How can a small protein hold on to a surface where greasy side chains lie among charged ones? Covering the hydrophobic part also risks stripping water from neighbouring carboxylates. That was the problem posed by this largely helical site on an aminotransferase from an unclassified Hahella.

The target sequence, possibly one domain of the enzyme, was: MKLLEFIDRVKKRPGMYLYGDNPLNSLEMMIYGYEVALKNHAIEGDLCNFRAEFNNYLFKALGWSTSRGWSNAIVANTASTEEATEIFFDLVGRFVLLKYGIKSSIYDG

The starting design, a minibinder of 83 residues, was: DDEEEEEEEEEEEEEREEERAEILRVMRKYARRRLAAAAAGGGGARGAAVMRDLRRYLRRLRRQLAKVNRARARRRYRRLLRQ

Folding the sequences together gives this model.
């Protein structure tokens, strides 16, 4: 899955991808742009609903409002940008593990 | 049949509660690590502010974790009463 490979790359080299005042939001927008491209070109076999599903995961697991996106939800519920970034990667790992354990029902719906 | 569906729903809720508790424990671990680093780093006004923010955040996490653990205990107790 190309999206997860990209996220792993960001985790390994955050300084190349994450800088500025709201780096996690920049990442959210990059991933969303990728999702839109997948949908516009009817490309299958990758995570085309990541934003919606990850938002839902944060809301169901933690009760966090995601009306302004998952990046702002994480930042609002952590003490600093550094903690938000660390928690994001851990949460993505947990979300992906859950998704592989619950085959396709989220994607079919 | 209704008992099987009810048991499945309870197991799913229990799994969500366990996930929430585990996530909160991870968040606490990272915050404790940063607090220790801030305390070792000496300080100044910026360091003091960082530590204050982390302590406030840790208190919030403690309350959230306690709430989840109480919910888990109540579920276990209800399950015992049905046996």
């Amino acid at each position: 899955m190309k999206l997860l490979e990209f996220i792993d790359r960001v985790k390994k080299r955050p300084g190349m991808y994450l800088y500025g005042d709201n780096p996690l939001n920049s990442l959210e927008m990059m991933i969303y742009g990728y999702e839109v491209a997948l949908k516009n070109h009817a490309i299958e076999g990758d995570l085309c609903n990541f934003r919606a599903e990850f938002n839902n995961y944060l809301f169901k697991a933690l009760g966090w409002s995601t009306s302004r996106g998952w990046s702002n939800a994480i930042v609002a519920n952590t003490a600093s940008t550094e903690e938000a970034t660390e928690i994001f990667f851990d949460l993505v790992g947990r979300f992906v593990l859950l998704k592989y354990g619950i085959k396709s029902s989220i994607y079919d719906g | 049949d209704d008992e099987e569906e009810e048991e499945e729903e309870e197991e799913e809720e229990e799994e969500r509660e366990e996930e929430r508790a585990e996530i909160l424990r991870v968040m606490r671990k990272y915050a404790r690590r940063r607090l220790a680093a801030a305390a070792a780093g000496g300080g100044g006004a910026r360091g003091a502010a960082v530590m204050r923010d982390l302590r406030r955040y840790l208190r919030r996490l403690r309350r959230q974790l306690a709430k989840v653990n109480r919910a888990r205990a109540r579920r276990r107790y209800r399950r015992l009463l049905r046996q």

All structures and binding effects here were computed, and none was measured. Each trial was built on, and compared with, the best design so far, called the baseline.

At the start, the binder's first helix laid Ile23, Val26 and Met27 across a patch including the target's Leu62, Trp64, Ile87 and Leu91. On either side, binder Glu19 paired with target Arg94, and binder Arg34 with target Glu86.

In the first trial, V26M was predicted to benefit binding. Valine had touched only the target's Asp90, whereas methionine also reached Ile87 and Leu91, probably burying more hydrophobic surface. Nearby, binder Tyr30 gained a hydrogen bond to target Asp90 while losing touch with Glu86. Met26 entered the baseline.

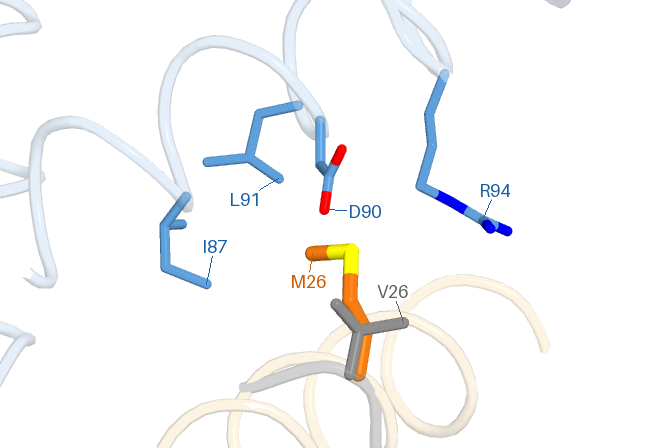
V26M beside target Ile87, Asp90, Leu91 and Arg94, with the old side chain gray, the new one orange and target residues blue. Only one of the repeated predictions is pictured each time, with dashes for its possible hydrogen bonds; the text counts only contacts that most of the models share.

Carrying E19I/I23L/Y30F/R60Q, the binder was severely impaired in predicted binding, and could not be placed reliably on the target. Isoleucine could not keep Glu19's bonds to target Tyr57 and Arg94, and phenylalanine lacked the hydroxyl that Tyr30 offered target Asp90. Either loss might have mattered, but the four swaps could not be separated.

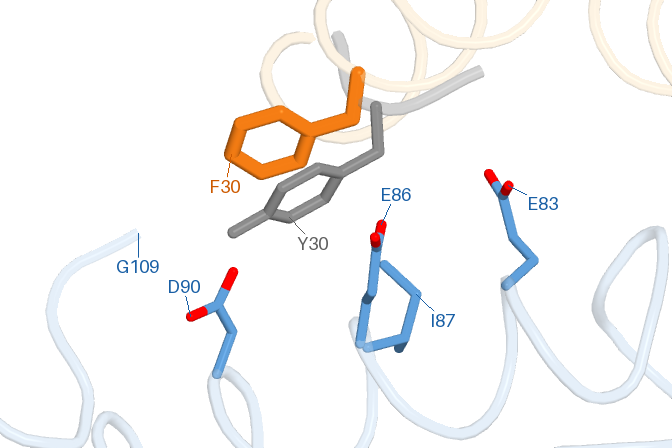
Y30F, laid onto the earlier pose, near target Glu86, Ile87 and Asp90.

The computed effect of R82W was neutral. Neither side chain at this second-helix position engaged the target steadily. A hydrogen bond appeared between binder Arg60 and the backbone of target Asn77, without evident gain, and the baseline stood.

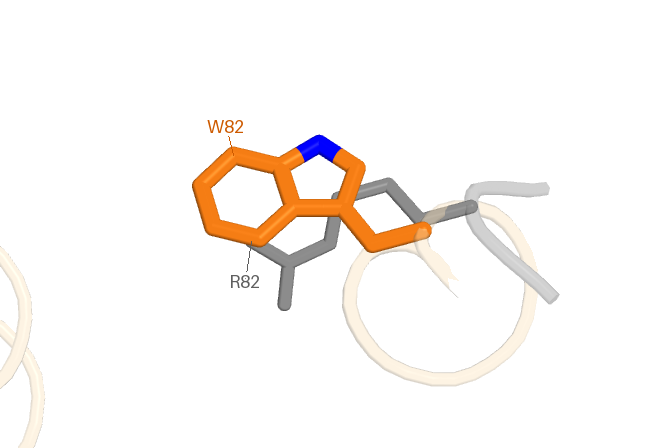
R82W, with no target residue close enough to draw.

Applied to the baseline, E22Q was predicted to be neutral and was not kept. Glutamine rested against target Arg94 as glutamate had, suggesting that the charge at this position was dispensable.

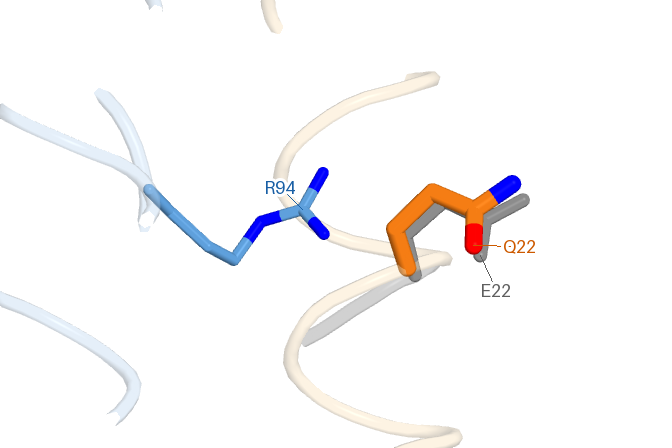
E22Q beside target Arg94.

With K29P, the binder was impaired in modelled binding. Neither residue made lasting contact with the target, and binder Tyr30 actually gained contact with target Glu83 and Glu86, so the contacts did not explain the loss. Proline, which lacks a backbone NH, may have strained the first helix.

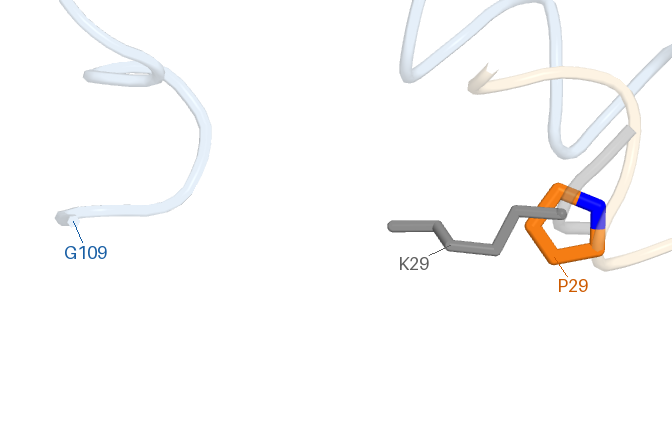
K29P with target Gly109.

The predicted effect of R16F/M26R/A31R/Y57N was strongly detrimental, leaving no dependable binding geometry. The set put a charge where Met26 had met target Ile87 and Leu91, and removed the ring of binder Tyr57 from target Thr78, Ala79 and Glu83. Both were plausible costs, though neither was tested alone.

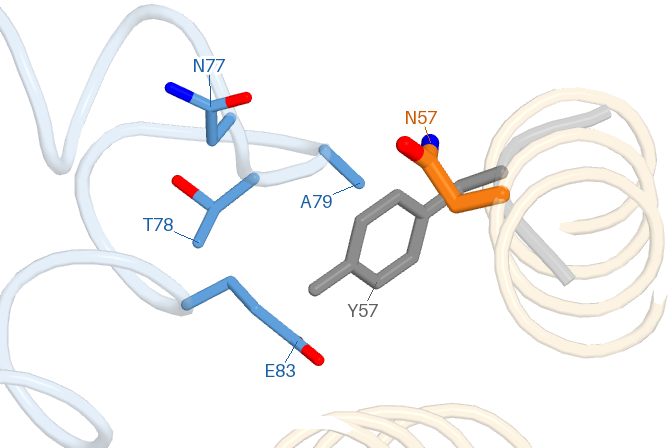
The binder's Y57N, laid onto the earlier pose, near target Asn77, Thr78, Ala79 and Glu83.

E22D/I23R/M27S/Y30L was predicted to be very damaging, and the binder's position became uncertain. Ile23 had nestled against target Leu62 and Leu91, and Met27 against Trp64 and Ile87. Arginine and serine seemed poor partners for that greasy patch, and leucine could not hydrogen bond to target Asp90, but the blame belonged to the set.

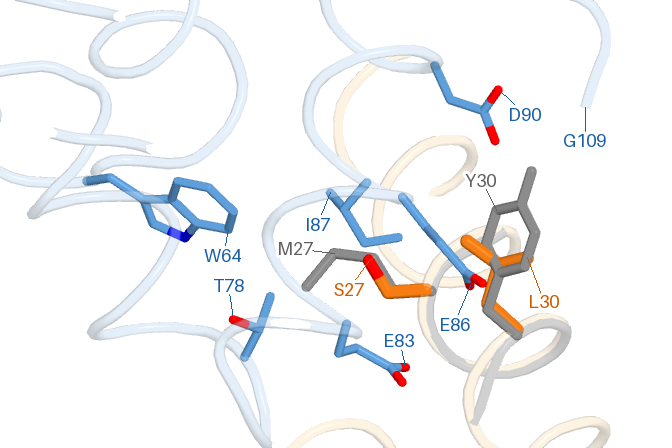
Y30L and M27S, laid onto the earlier pose, near target Trp64, Glu86, Ile87 and Asp90.

Carrying only R34M, the binder was greatly impaired in predicted binding, with no trustworthy placement. Arginine had formed salt bridges with the target's Glu82, Glu83 and Glu86. Methionine offered a long chain without the charge, so this acidic cluster apparently depended on a positive partner.

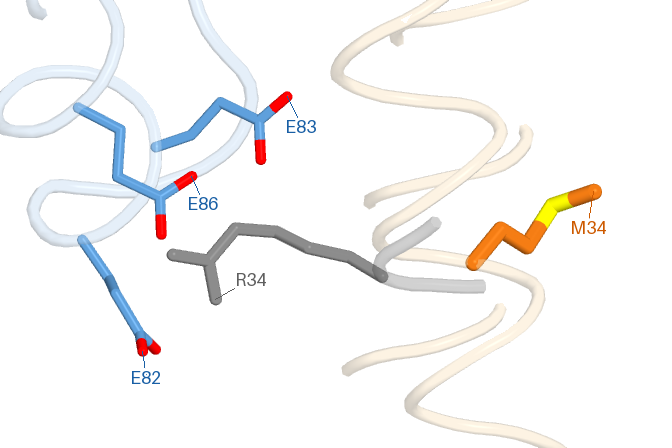
R34M, laid onto the earlier pose, facing target Glu82, Glu83 and Glu86.

The effect of E19M on computed binding was detrimental. Glutamate had hydrogen bonded to the target's Tyr57 and paired with its Arg94, while methionine merely leaned on its Ala61. Binder Arg34 also lost its bridge to target Glu82. The new nonpolar contact seemed too little to repay the polar bonds.

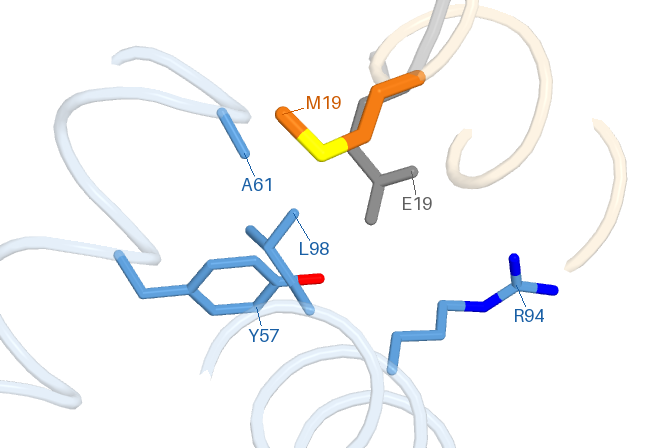
E19M among target Tyr57, Ala61, Arg94 and Leu98.

Applied next, Y30H was predicted to help binding. Histidine preserved tyrosine's contact with target Ile87 and its hydrogen bond to Asp90, and added a bond to Glu86. A compact ring with two nitrogens probably suited this spot, where a hydrophobic side chain sat between carboxylates. His30 joined the baseline.

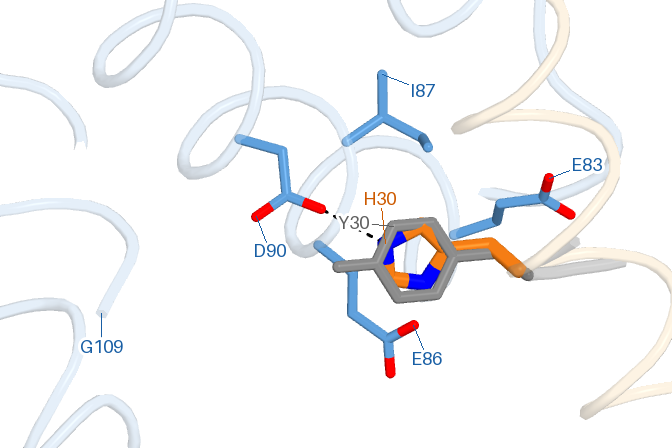
Y30H among target Glu83, Glu86, Ile87 and Asp90.

With G44S, the binder was essentially unchanged in predicted binding. This loop position had no stable contact with the target before or after, and glycine stayed.

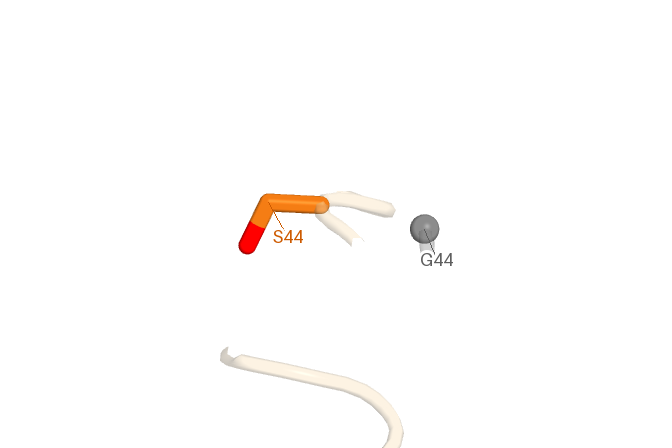
G44S, with no target residue within drawing range.

The modelled effect of R20E/K29R/A39E/L54Q was favorable. Leu54 had only grazed target Ala79, whereas glutamine hydrogen bonded to Glu83. Arg20 had bonded to the backbone of target Ala61, whereas glutamate just brushed Ala61 and Leu62. Binder positions 29 and 39 remained without regular contacts. The new bond was a tempting explanation, but no variant isolated it, and all four swaps went into the baseline.

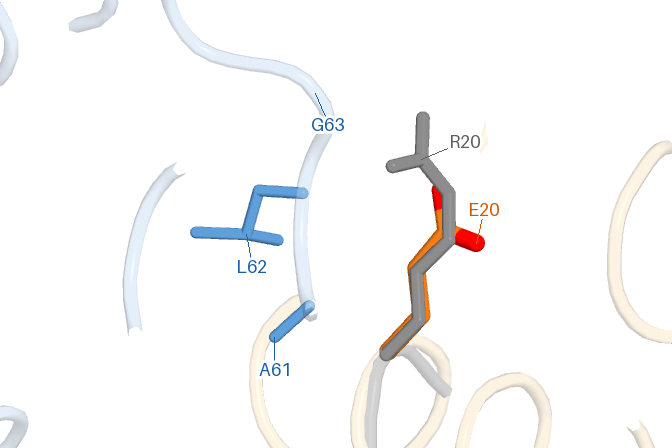
R20E near target Ala61, Leu62 and Gly63.

R16N/I23L/A31Q/Q54H was predicted to harm binding severely, and no convincing complex emerged. It altered Arg16 beside target Lys60, Ile23 against Leu62 and Leu91, Ala31 near Glu83, and the glutamine bonded to Glu83. I23L had now appeared in two damaging sets, but never alone, so its role stayed open.

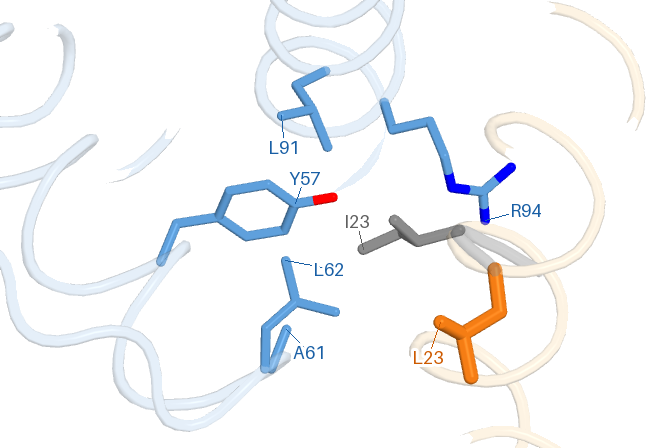
I23L, laid onto the earlier pose, near target Leu62, Leu91 and Arg94.

Carrying A73V, the binder was about level with the baseline in computed binding. The extra bulk on the second helix found no target partner and was not adopted.

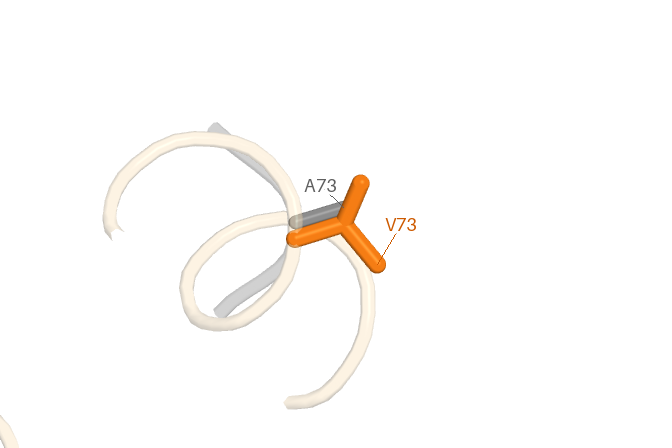
A73V, with no target residue near enough to show.

The predicted effect of G43P was neutral, so it was left out. Neither residue engaged the target, and the loop apparently accommodated proline more readily than the first helix had.

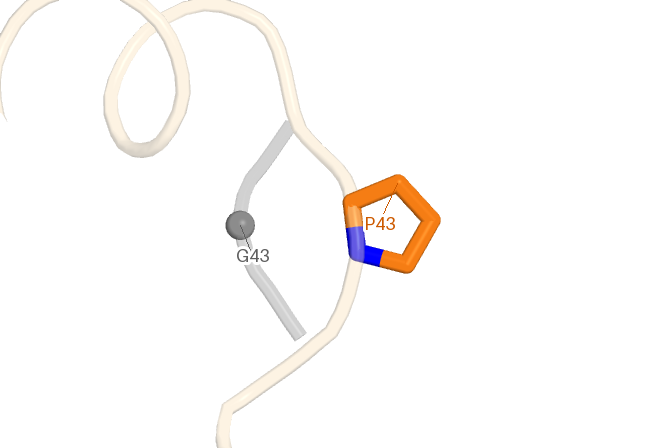
G43P, with the old binder laid onto the new pose and no target residue close enough to draw.

E8A was predicted to make little difference and was not retained. Neither glutamate nor alanine, this early in the first helix, had a steady partner on the target.

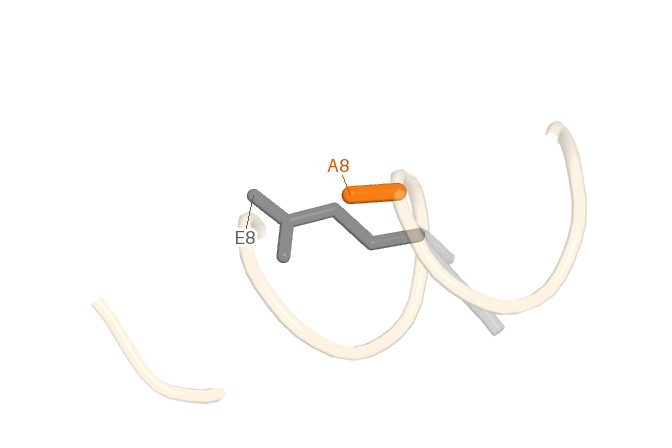
E8A, with no target residue close enough to show.

With R16I/E19F/H30R/R34I, the binder was drastically impaired in predicted binding and had no reliable placement. Hydrophobic residues displaced Glu19 from target Tyr57 and Arg94, and Arg34 from the glutamate cluster, while His30's ring between target Glu86 and Asp90 was replaced too. The result agreed with the single swaps at positions 19 and 34, without apportioning the damage.

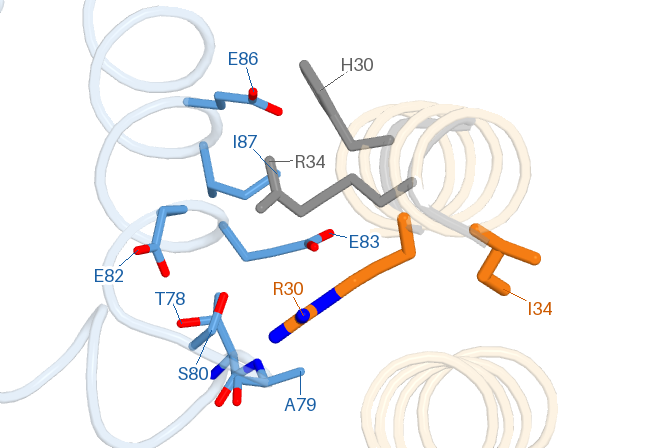
R34I and H30R, laid onto the earlier pose, near target Glu82, Glu83, Glu86 and Ile87.

The best design therefore carried R20E/V26M/K29R/Y30H/A39E/L54Q. It was predicted to bind far better than the starting design, through a confidently modelled interface.

Its sequence was: DDEEEEEEEEEEEEEREEEEAEILRMMRRHARRRLAAAEAGGGGARGAAVMRDQRRYLRRLRRQLAKVNRARARRRYRRLLRQ

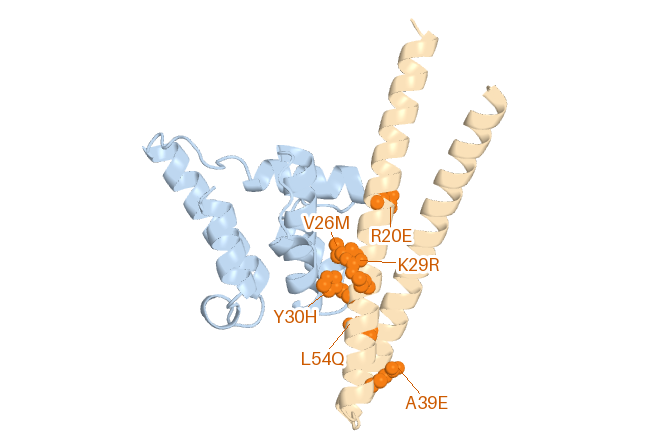
The final complex, with the target pale blue, the binder pale orange and side chains that differ from the start as orange spheres.

So what did this target want? The predictions favored a hydrophobic centre with matched polar groups around it. Binder Ile23, Met26 and Met27 covered the target's Leu62, Trp64, Ile87 and Leu91, with the longer methionine preferred to valine at position 26. At one end, the binder's acidic Glu19 served target Tyr57 and Arg94. At the other, its basic Arg34 met the glutamate cluster, joined by Arg33 at target Glu86. Between them, binder position 30 did best with a small polar ring bonding to target Glu86 and Asp90. The second helix added support that was never tested singly: Gln54 at target Glu83, Tyr57 over target Thr78 and Ala79, and Arg60 at the backbone of target Asn77.

The predictions argued against trading the binder's charges at 19 or 34 for hydrophobic groups, against proline within the contacting helix and, less certainly, against polar or charged residues in the hydrophobic centre. Single swaps in the loop, or at helical positions far from the target, offered no computed gain.